Single changes in a minibinder against a Nitrospirota protein-tyrosine-phosphatase

The starting design was a three-helix minibinder of 63 residues, set against a protein-tyrosine-phosphatase from Nitrospirota. Nothing was tested at the bench: all structures and effects on binding are a model's predictions.

Target sequence: MAQPSVRSILFVCTGNIFRSLAAEYALKQYREPSGLYRVGSAGIEAKPQSIHPIVRARLVERGADPAGHLQRKLTQALLDEADCVVAMGRDHQEAVQRLFGRSIPLFNQLCCARDEPILDLHEAIPTWEQDVELAQAYVVSVVDHICDAIPHFAARLSYLL

Starting design: MTDEEKDELAEAIFENHKFIDSITPEQHFAKVAATLKDQGYSDEDIQDVYRIFMEKYDEYKRN

Backbone model:
């Protein structure tokens, strides 16, 4: 059936180089042919910079195409335009409430019914600069989690939107 | 956009391209250009950023 409008989803994290980016491109890869959703991401403190190389590499291995991504800072306009806004971590949830007065759900709440944040690398592996193998494994595990969760996340979006 | 803003943007895109072997720099930038257009950048600014991006890529390739 033809859709009269595109529904929009916005994933939010801090830098827009890891968690929210991974969610954007995992969902795009899963749903883009359907045309049902406009998917984007933003970072509370984002500026143009490199995507985390391991994130890009793993997304490509999973079939996603993040090549066109450019980091963008979260604004009130982006929040207002989106039909569904999703925080990757609890700090993002709290920051959006503090800065914009919006209460938004966590990614893991929507995909998996779990009240759990997805932690940034430095939060999960404080020694990430020294423990390179562990840090890389963590980043890969997060990308894999997000990609694996996308079908469940999308099923929830179809029901709620 | 200022010249500094264009250079910063071109640098970020170039840094990302260094990790992308599967497409040409022109193809990579075309994907980014679509994003920039969606974000409201003018065609003139996008073309300026493209020129700076290609200069960085050409310099990198020589070294």
């Amino acid at each position: 059936m033809a859709q009269p409008s595109v529904r929009s989803i916005l994933f939010v994290c801090t830098g827009n180089i890891f968690r929210s980016l991974a969610a954007e491109y995992a969902l795009k890869q899963y749903r883009e042919p359907s045309g049902l959703y406009r998917v984007g991401s933003a970072g509370i403190e984002a500026k143009p910079q490199s995507i985390h190389p391991i994130v890009r590499a793993r997304l490509v291995e999973r079939g996603a195409d993040p090549a066109g991504h450019l980091q963008r800072k979260l604004t009130q306009a982006l929040l207002d335009e989106a039909d569904c806004v999703v925080a990757m971590g609890r700090d993002h949830q709290e920051a959006v409430q503090r800065l914009f007065g919006r209460s938004i759900p966590l990614f893991n709440q929507l995909c998996c019914a779990r009240d759990e944040p997805i932690l940034d690398l430095h939060e999960a592996i404080p020694t990430w600069e020294q423990d390179v193998e562990l840090a890389q494994a963590y980043v890969v595990s997060v990308v894999d989690h997000i990609c694996d969760a996308i079908p469940h996340f999308a099923a929830r979006l179809s029901y709620l939107l | 956009m200022t010249d500094e803003e264009k250079d910063e943007l071109a640098e970020a895109i170039f840094e990302n391209h260094k990790f992308i072997d599967s497409i040409t720099p022109e193809q990579h930038f075309a994907k980014v250009a679509a994003t920039l257009k969606d974000q409201g950048y003018s065609d003139e600014d996008i073309q300026d950023v493209y020129r700076i991006f290609m200069e960085k890529y050409d310099e990198y390739k020589r070294n």

The binder laid its first two helices across a site made mostly of loops. From helix 1, Leu9 rested on target Pro48 and Leu70, Ala12 on target Pro48 and Gln49, and Phe19 on target Pro53, while Asn16 hydrogen-bonded to the target's Arg56 and Ile51 backbone. Ile20, in the next loop, touched target Arg56 and Ala67. From helix 2, His28 and Thr35 hydrogen-bonded to the target backbone at Ala67 and Gly68, respectively, and Lys31 formed a salt bridge with target Asp65. Binder Val32 lay against target Gly68, and binder Leu36 against target Leu70. Each mutant was compared with the parent sequence, meaning the best design up to that point.

1. With valine in place of Thr35 in binder helix 2, predicted affinity decreased. Valine has nearly the shape of threonine but lacks the hydroxyl that bonded to the backbone of target Gly68. Loss of that bond was the likely cause, although the mutant could not be placed reliably on the target.

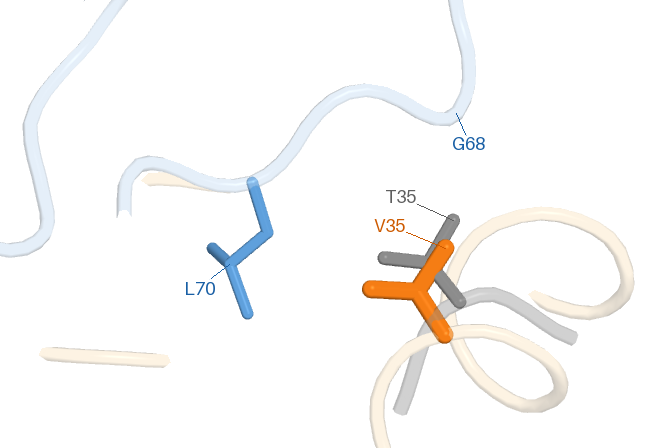
Valine in place of Thr35 near target Gly68 and Leu70, with the old side chain gray, the new one orange and target residues blue. Dashes in these pictures mark polar contacts in a single prediction; the discussion ignores those that don't recur across predictions.

2. Leucine in place of Ile23, in the loop after binder helix 1, left predicted affinity about the same. Isoleucine had made no consistent contact and leucine only grazed target Ala67, so this exchange of similar side chains probably mattered little. Isoleucine was retained.

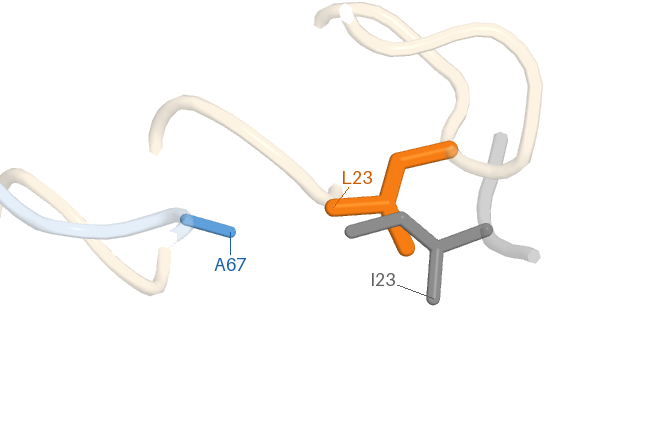
Leucine in place of Ile23, with target Ala67.

3. Isoleucine in place of Leu36 in helix 2 was computed to be roughly neutral and was not kept. Leucine had rested on target Leu70, but the mutant's position on the target was too uncertain to show whether isoleucine did likewise.

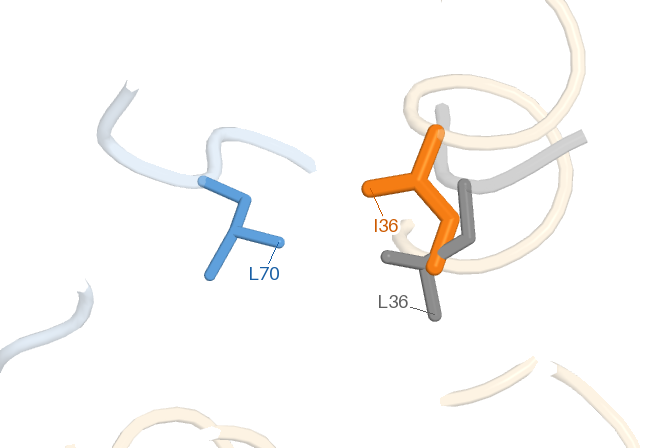
Isoleucine in place of Leu36, with target Leu70.

4. Aspartate in place of Phe19, at the end of helix 1, had little predicted effect. The ring's contact with target Pro53 was lost, while aspartate lay against target Arg56 and hydrogen-bonded to it through its own backbone. Loss and gain may have balanced, and the parent sequence stood.

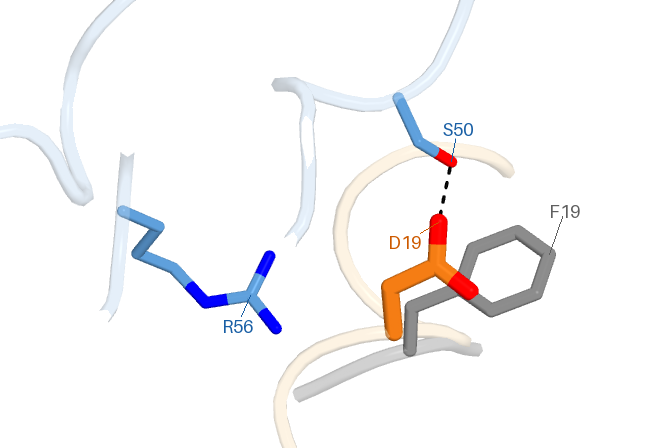
Aspartate in place of Phe19 near target Ser50 and Arg56, with the old binder overlaid on the new pose.

5. The predicted effect of methionine in place of Leu36 was positive. Methionine kept the contact with target Leu70, and new contacts appeared elsewhere: binder Glu8 touched target Pro48, the backbone of binder Phe19 bonded to target Arg56, and binder Gln39 bonded to the backbone of target Leu70. The flexible, unbranched side chain may have let both helices settle more closely. This mutant became the parent sequence.

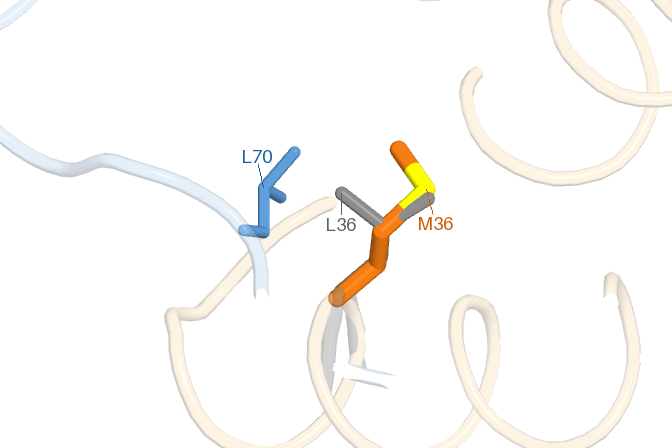
Methionine in place of Leu36, with target Leu70.

6. Aspartate in place of Lys31 in helix 2 was computed to be strongly unfavorable. No dependable binding geometry emerged, but the change removed the positive partner of target Asp65 and probably set two negative charges close together.

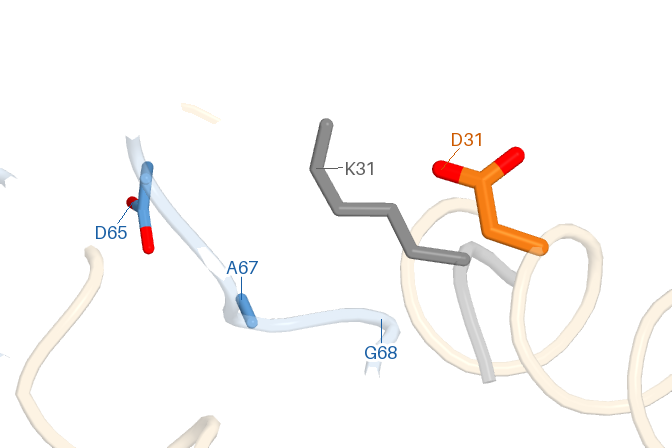
Aspartate in place of Lys31, with target Asp65, Ala67 and Gly68.

7. With histidine in place of Lys31, predicted affinity decreased sharply. The arrangement of the complex was again uncertain. Histidine is shorter than lysine and mostly uncharged, which suggested that losing the salt bridge to target Asp65 was costly even without charge repulsion.

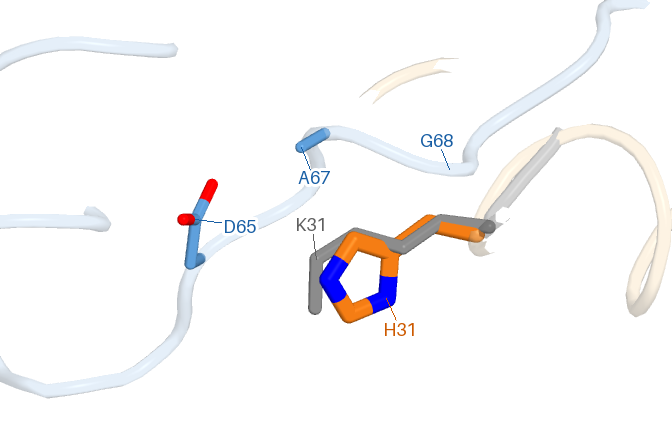
Histidine in place of Lys31, with target Asp65, Ala67 and Gly68.

8. Leucine in place of Phe14 in helix 1 was expected to hurt greatly. Phenylalanine had no regular contact with the target, and the mutant could not be positioned with confidence, so contacts did not explain the result. The ring may have supported the binder's own fold.

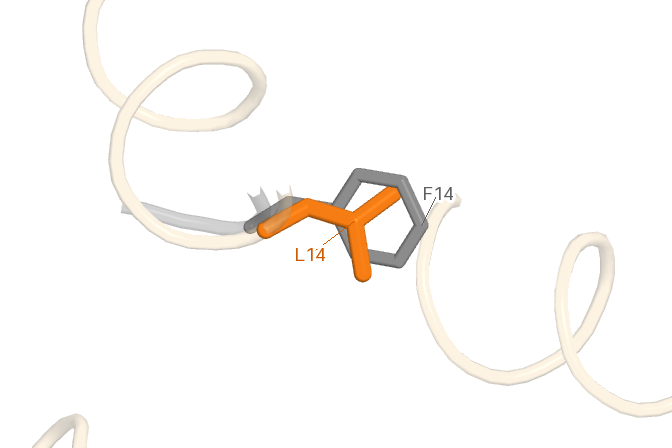
Leucine in place of Phe14, overlaid on the earlier design's pose, with no target residue near enough to draw.

9. Glutamine in place of Ala12 in helix 1 had a negative predicted effect. It still touched target Pro48 but exchanged target Gln49 for Gln71, bonding to that residue's backbone. Meanwhile, binder Glu8 and Leu9 lost contact with target Pro48, and binder Asn16 with target Ser50. The longer side chain apparently gained its bond by displacing its neighbors.

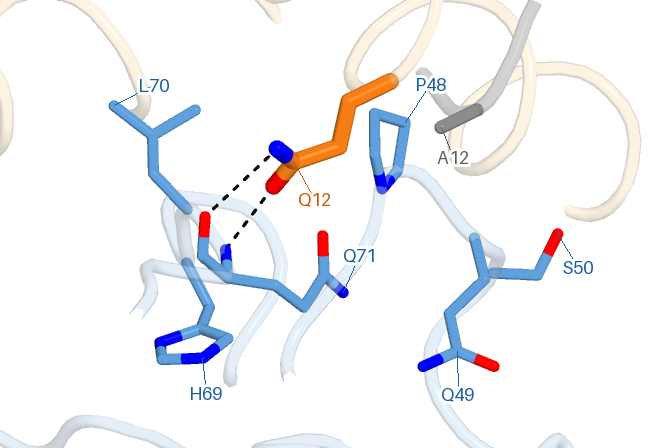
Glutamine in place of Ala12, with target residues including Pro48, Gln49, Ser50 and Gln71.

10. With valine in place of Leu9 in helix 1, predicted affinity increased greatly. Both side chains sat against target Pro48 and Leu70, so the contacts alone did not account for the gain. The shorter hydrophobic group may have fitted these nonpolar residues more snugly. Val9 joined Met36 in the parent sequence.

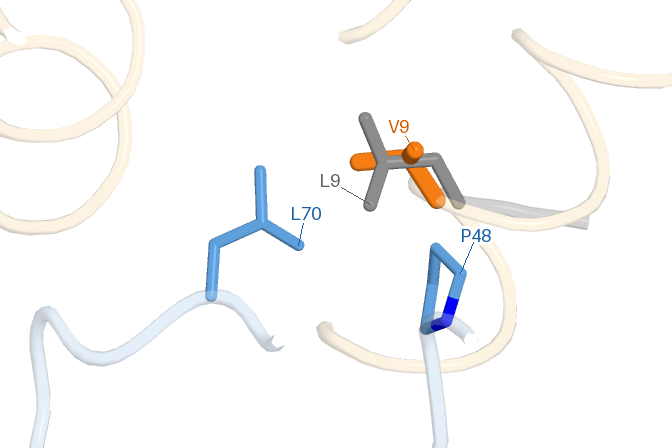
Valine in place of Leu9, with target Pro48 and Leu70.

11. Threonine in place of Val9 was computed to be unfavorable. It still met target Pro48 and Leu70, and binder Asn16, Ile20 and Met36 even gained contacts with target Ile51, Ala67 and Leu70, respectively. Since threonine is about the size of valine, the cost probably came from putting a hydroxyl against a nonpolar patch.

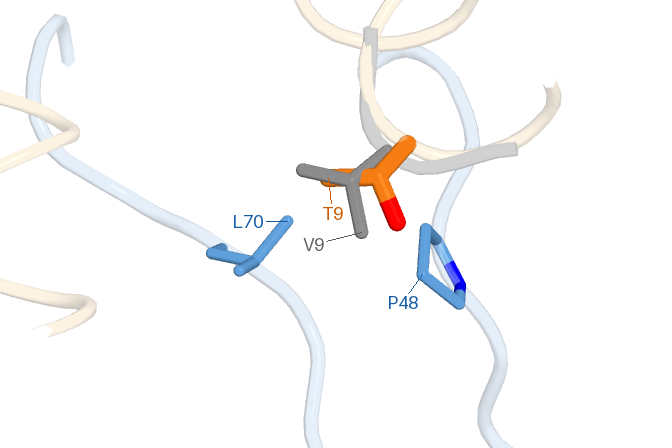
Threonine in place of Val9, with target Pro48 and Leu70.

12. The predicted effect of leucine in place of Ala12 was strongly negative. Leucine touched target Gln71 instead of Pro48 and Gln49. Binder Val9 also left target Pro48, and binder Gln39 lost its bond to the backbone of target Leu70. Both a polar and a nonpolar replacement had now fared poorly here, pointing to size as the problem.

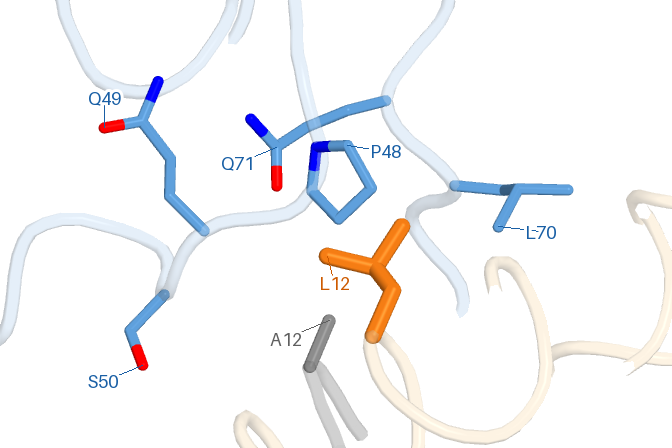
Leucine in place of Ala12, with target residues including Pro48, Gln49, Leu70 and Gln71.

13. Glutamine in place of Phe19 was expected to help. It preserved the contact with target Pro53 and, where phenylalanine had bonded to target Arg56 only through its backbone, used its side chain to bond to the target's Arg56 and Ile51 backbone. Unlike aspartate, glutamine seemed able to add polar contacts without giving up the proline. The change was carried into the parent sequence.

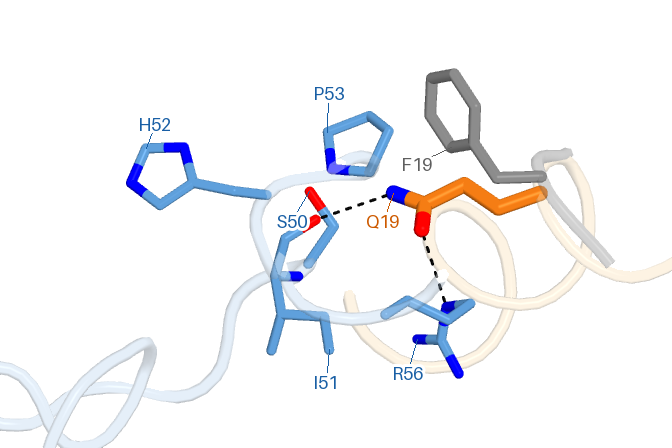
Glutamine in place of Phe19, with target residues including Ile51, Pro53 and Arg56.

14. Glutamate in place of Gln39 in helix 2 caused a large decrease in predicted affinity. It stayed against target Arg72 and formed a salt bridge with it, but the bond to the backbone of target Leu70 disappeared. An amide can donate a hydrogen bond and a carboxylate cannot, and the new charge pair was apparently a poor substitute.

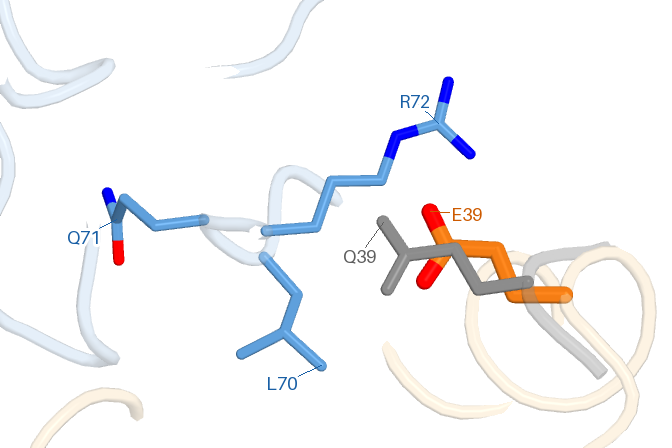
Glutamate in place of Gln39, with target Leu70, Gln71 and Arg72.

15. Tyrosine in place of His28 in helix 2 was computed to be highly unfavorable. It touched target Ala67 but lacked histidine's bond to that backbone. Binder Asn16 also lost its hold on target Arg56, and binder Gln19 its bond to target Ile51, suggesting that the larger ring disturbed the seating of helix 1 too.

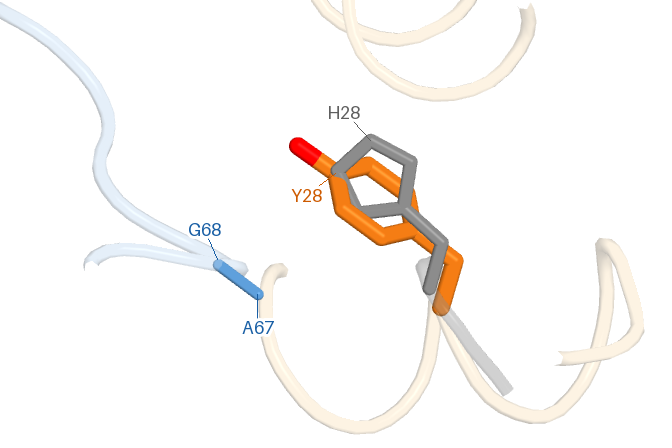
Tyrosine in place of His28, with target Ala67 and Gly68.

16. Tyrosine in place of Thr35 was expected to hurt severely. The ring lay along target Gly68, His69 and Leu70 and bonded to target Glu24 and His69, while binder Met36 and Tyr41 gained contact with target Leu70. However, the bond to the target's Gly68 backbone vanished, as did those from binder Gln19 and Gln39 to the target's Ile51 and Leu70 backbones. Those bonds appeared to be worth more than the added contacts.

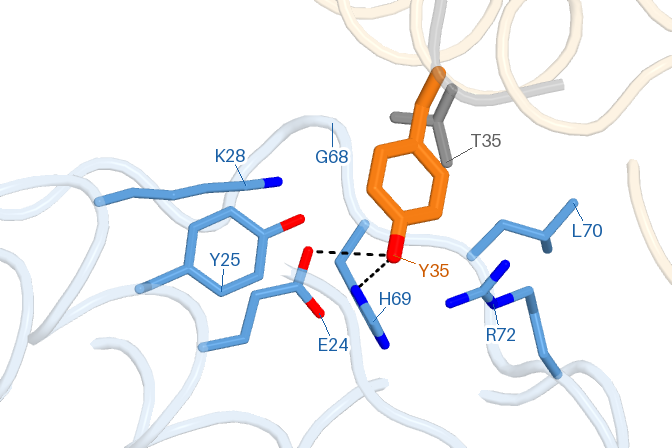
Tyrosine in place of Thr35, with target residues including Glu24, Gly68, His69 and Leu70.

17. With tyrosine in place of Asp58 in helix 3, predicted affinity was essentially unchanged. Neither residue made a lasting contact with the target, which probably explained the tolerance for such different chemistry. Aspartate was retained.

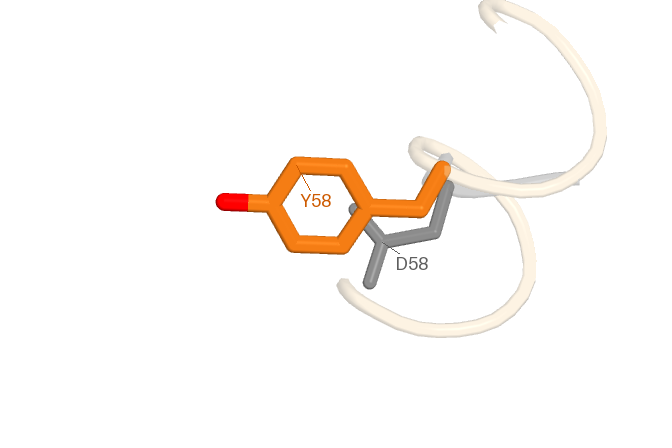
Tyrosine in place of Asp58, with no target residue near enough to draw.

18. For glutamine in place of Asn16 in helix 1, the predicted effect was negative. Glutamine lay against target Ile51 and kept the bond to its backbone, but lost contact with target Ser50 and Arg56. Binder Gln19 lost its side-chain bonds to target Ile51 and Arg56, bonding to the arginine through its backbone instead. One extra methylene seemed enough to upset the shared network.

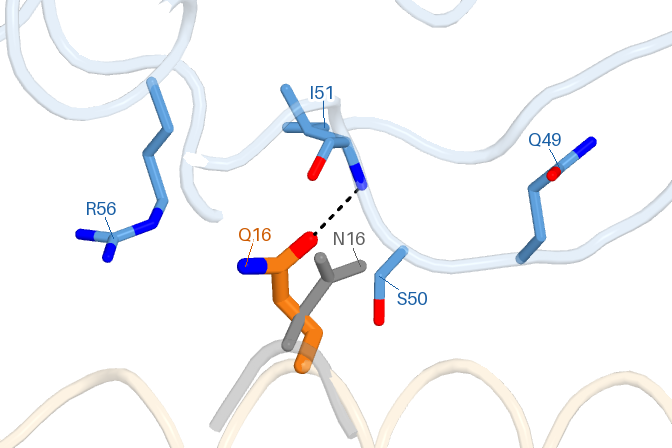
Glutamine in place of Asn16, with target Gln49, Ser50, Ile51 and Arg56.

The best design carried valine in place of Leu9, glutamine in place of Phe19 and methionine in place of Leu36. It was computed to be far more favorable than the start, and its interface was predicted with confidence.

Final design: MTDEEKDEVAEAIFENHKQIDSITPEQHFAKVAATMKDQGYSDEDIQDVYRIFMEKYDEYKRN

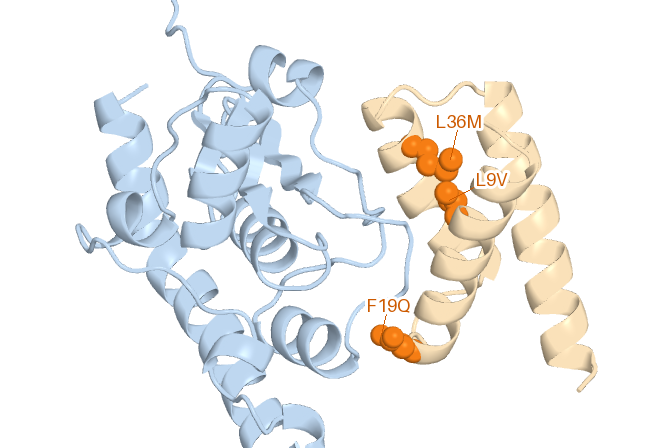
The final complex, with the target pale blue, the binder pale orange and the changed side chains of Val9, Gln19 and Met36 as orange spheres.

Against this target, the predictions favor a binder that hydrogen-bonds to the backbone of the loops with side chains of suitable length. Binder Asn16 and Gln19 served target Ile51 in this way and also engaged target Arg56, while binder His28, Thr35 and Gln39 served target Ala67, Gly68 and Leu70, respectively. The predictions also favor lysine at binder position 31, opposite target Asp65, and compact nonpolar residues, Val9 and Ala12, against target Pro48. Methionine was preferred at binder position 36, although it had no steady target contact in the final complex. Binder Ile20 and Val32 added packing but were never varied.

In the binder, the predictions argue against bulk at position 12, a hydroxyl at 9, a longer amide at 16, loss of the positive charge at 31 and leucine in place of Phe14. They also disfavor giving up a bond to the target backbone at binder position 28, 35 or 39, even in return for a salt bridge or a broader contact surface.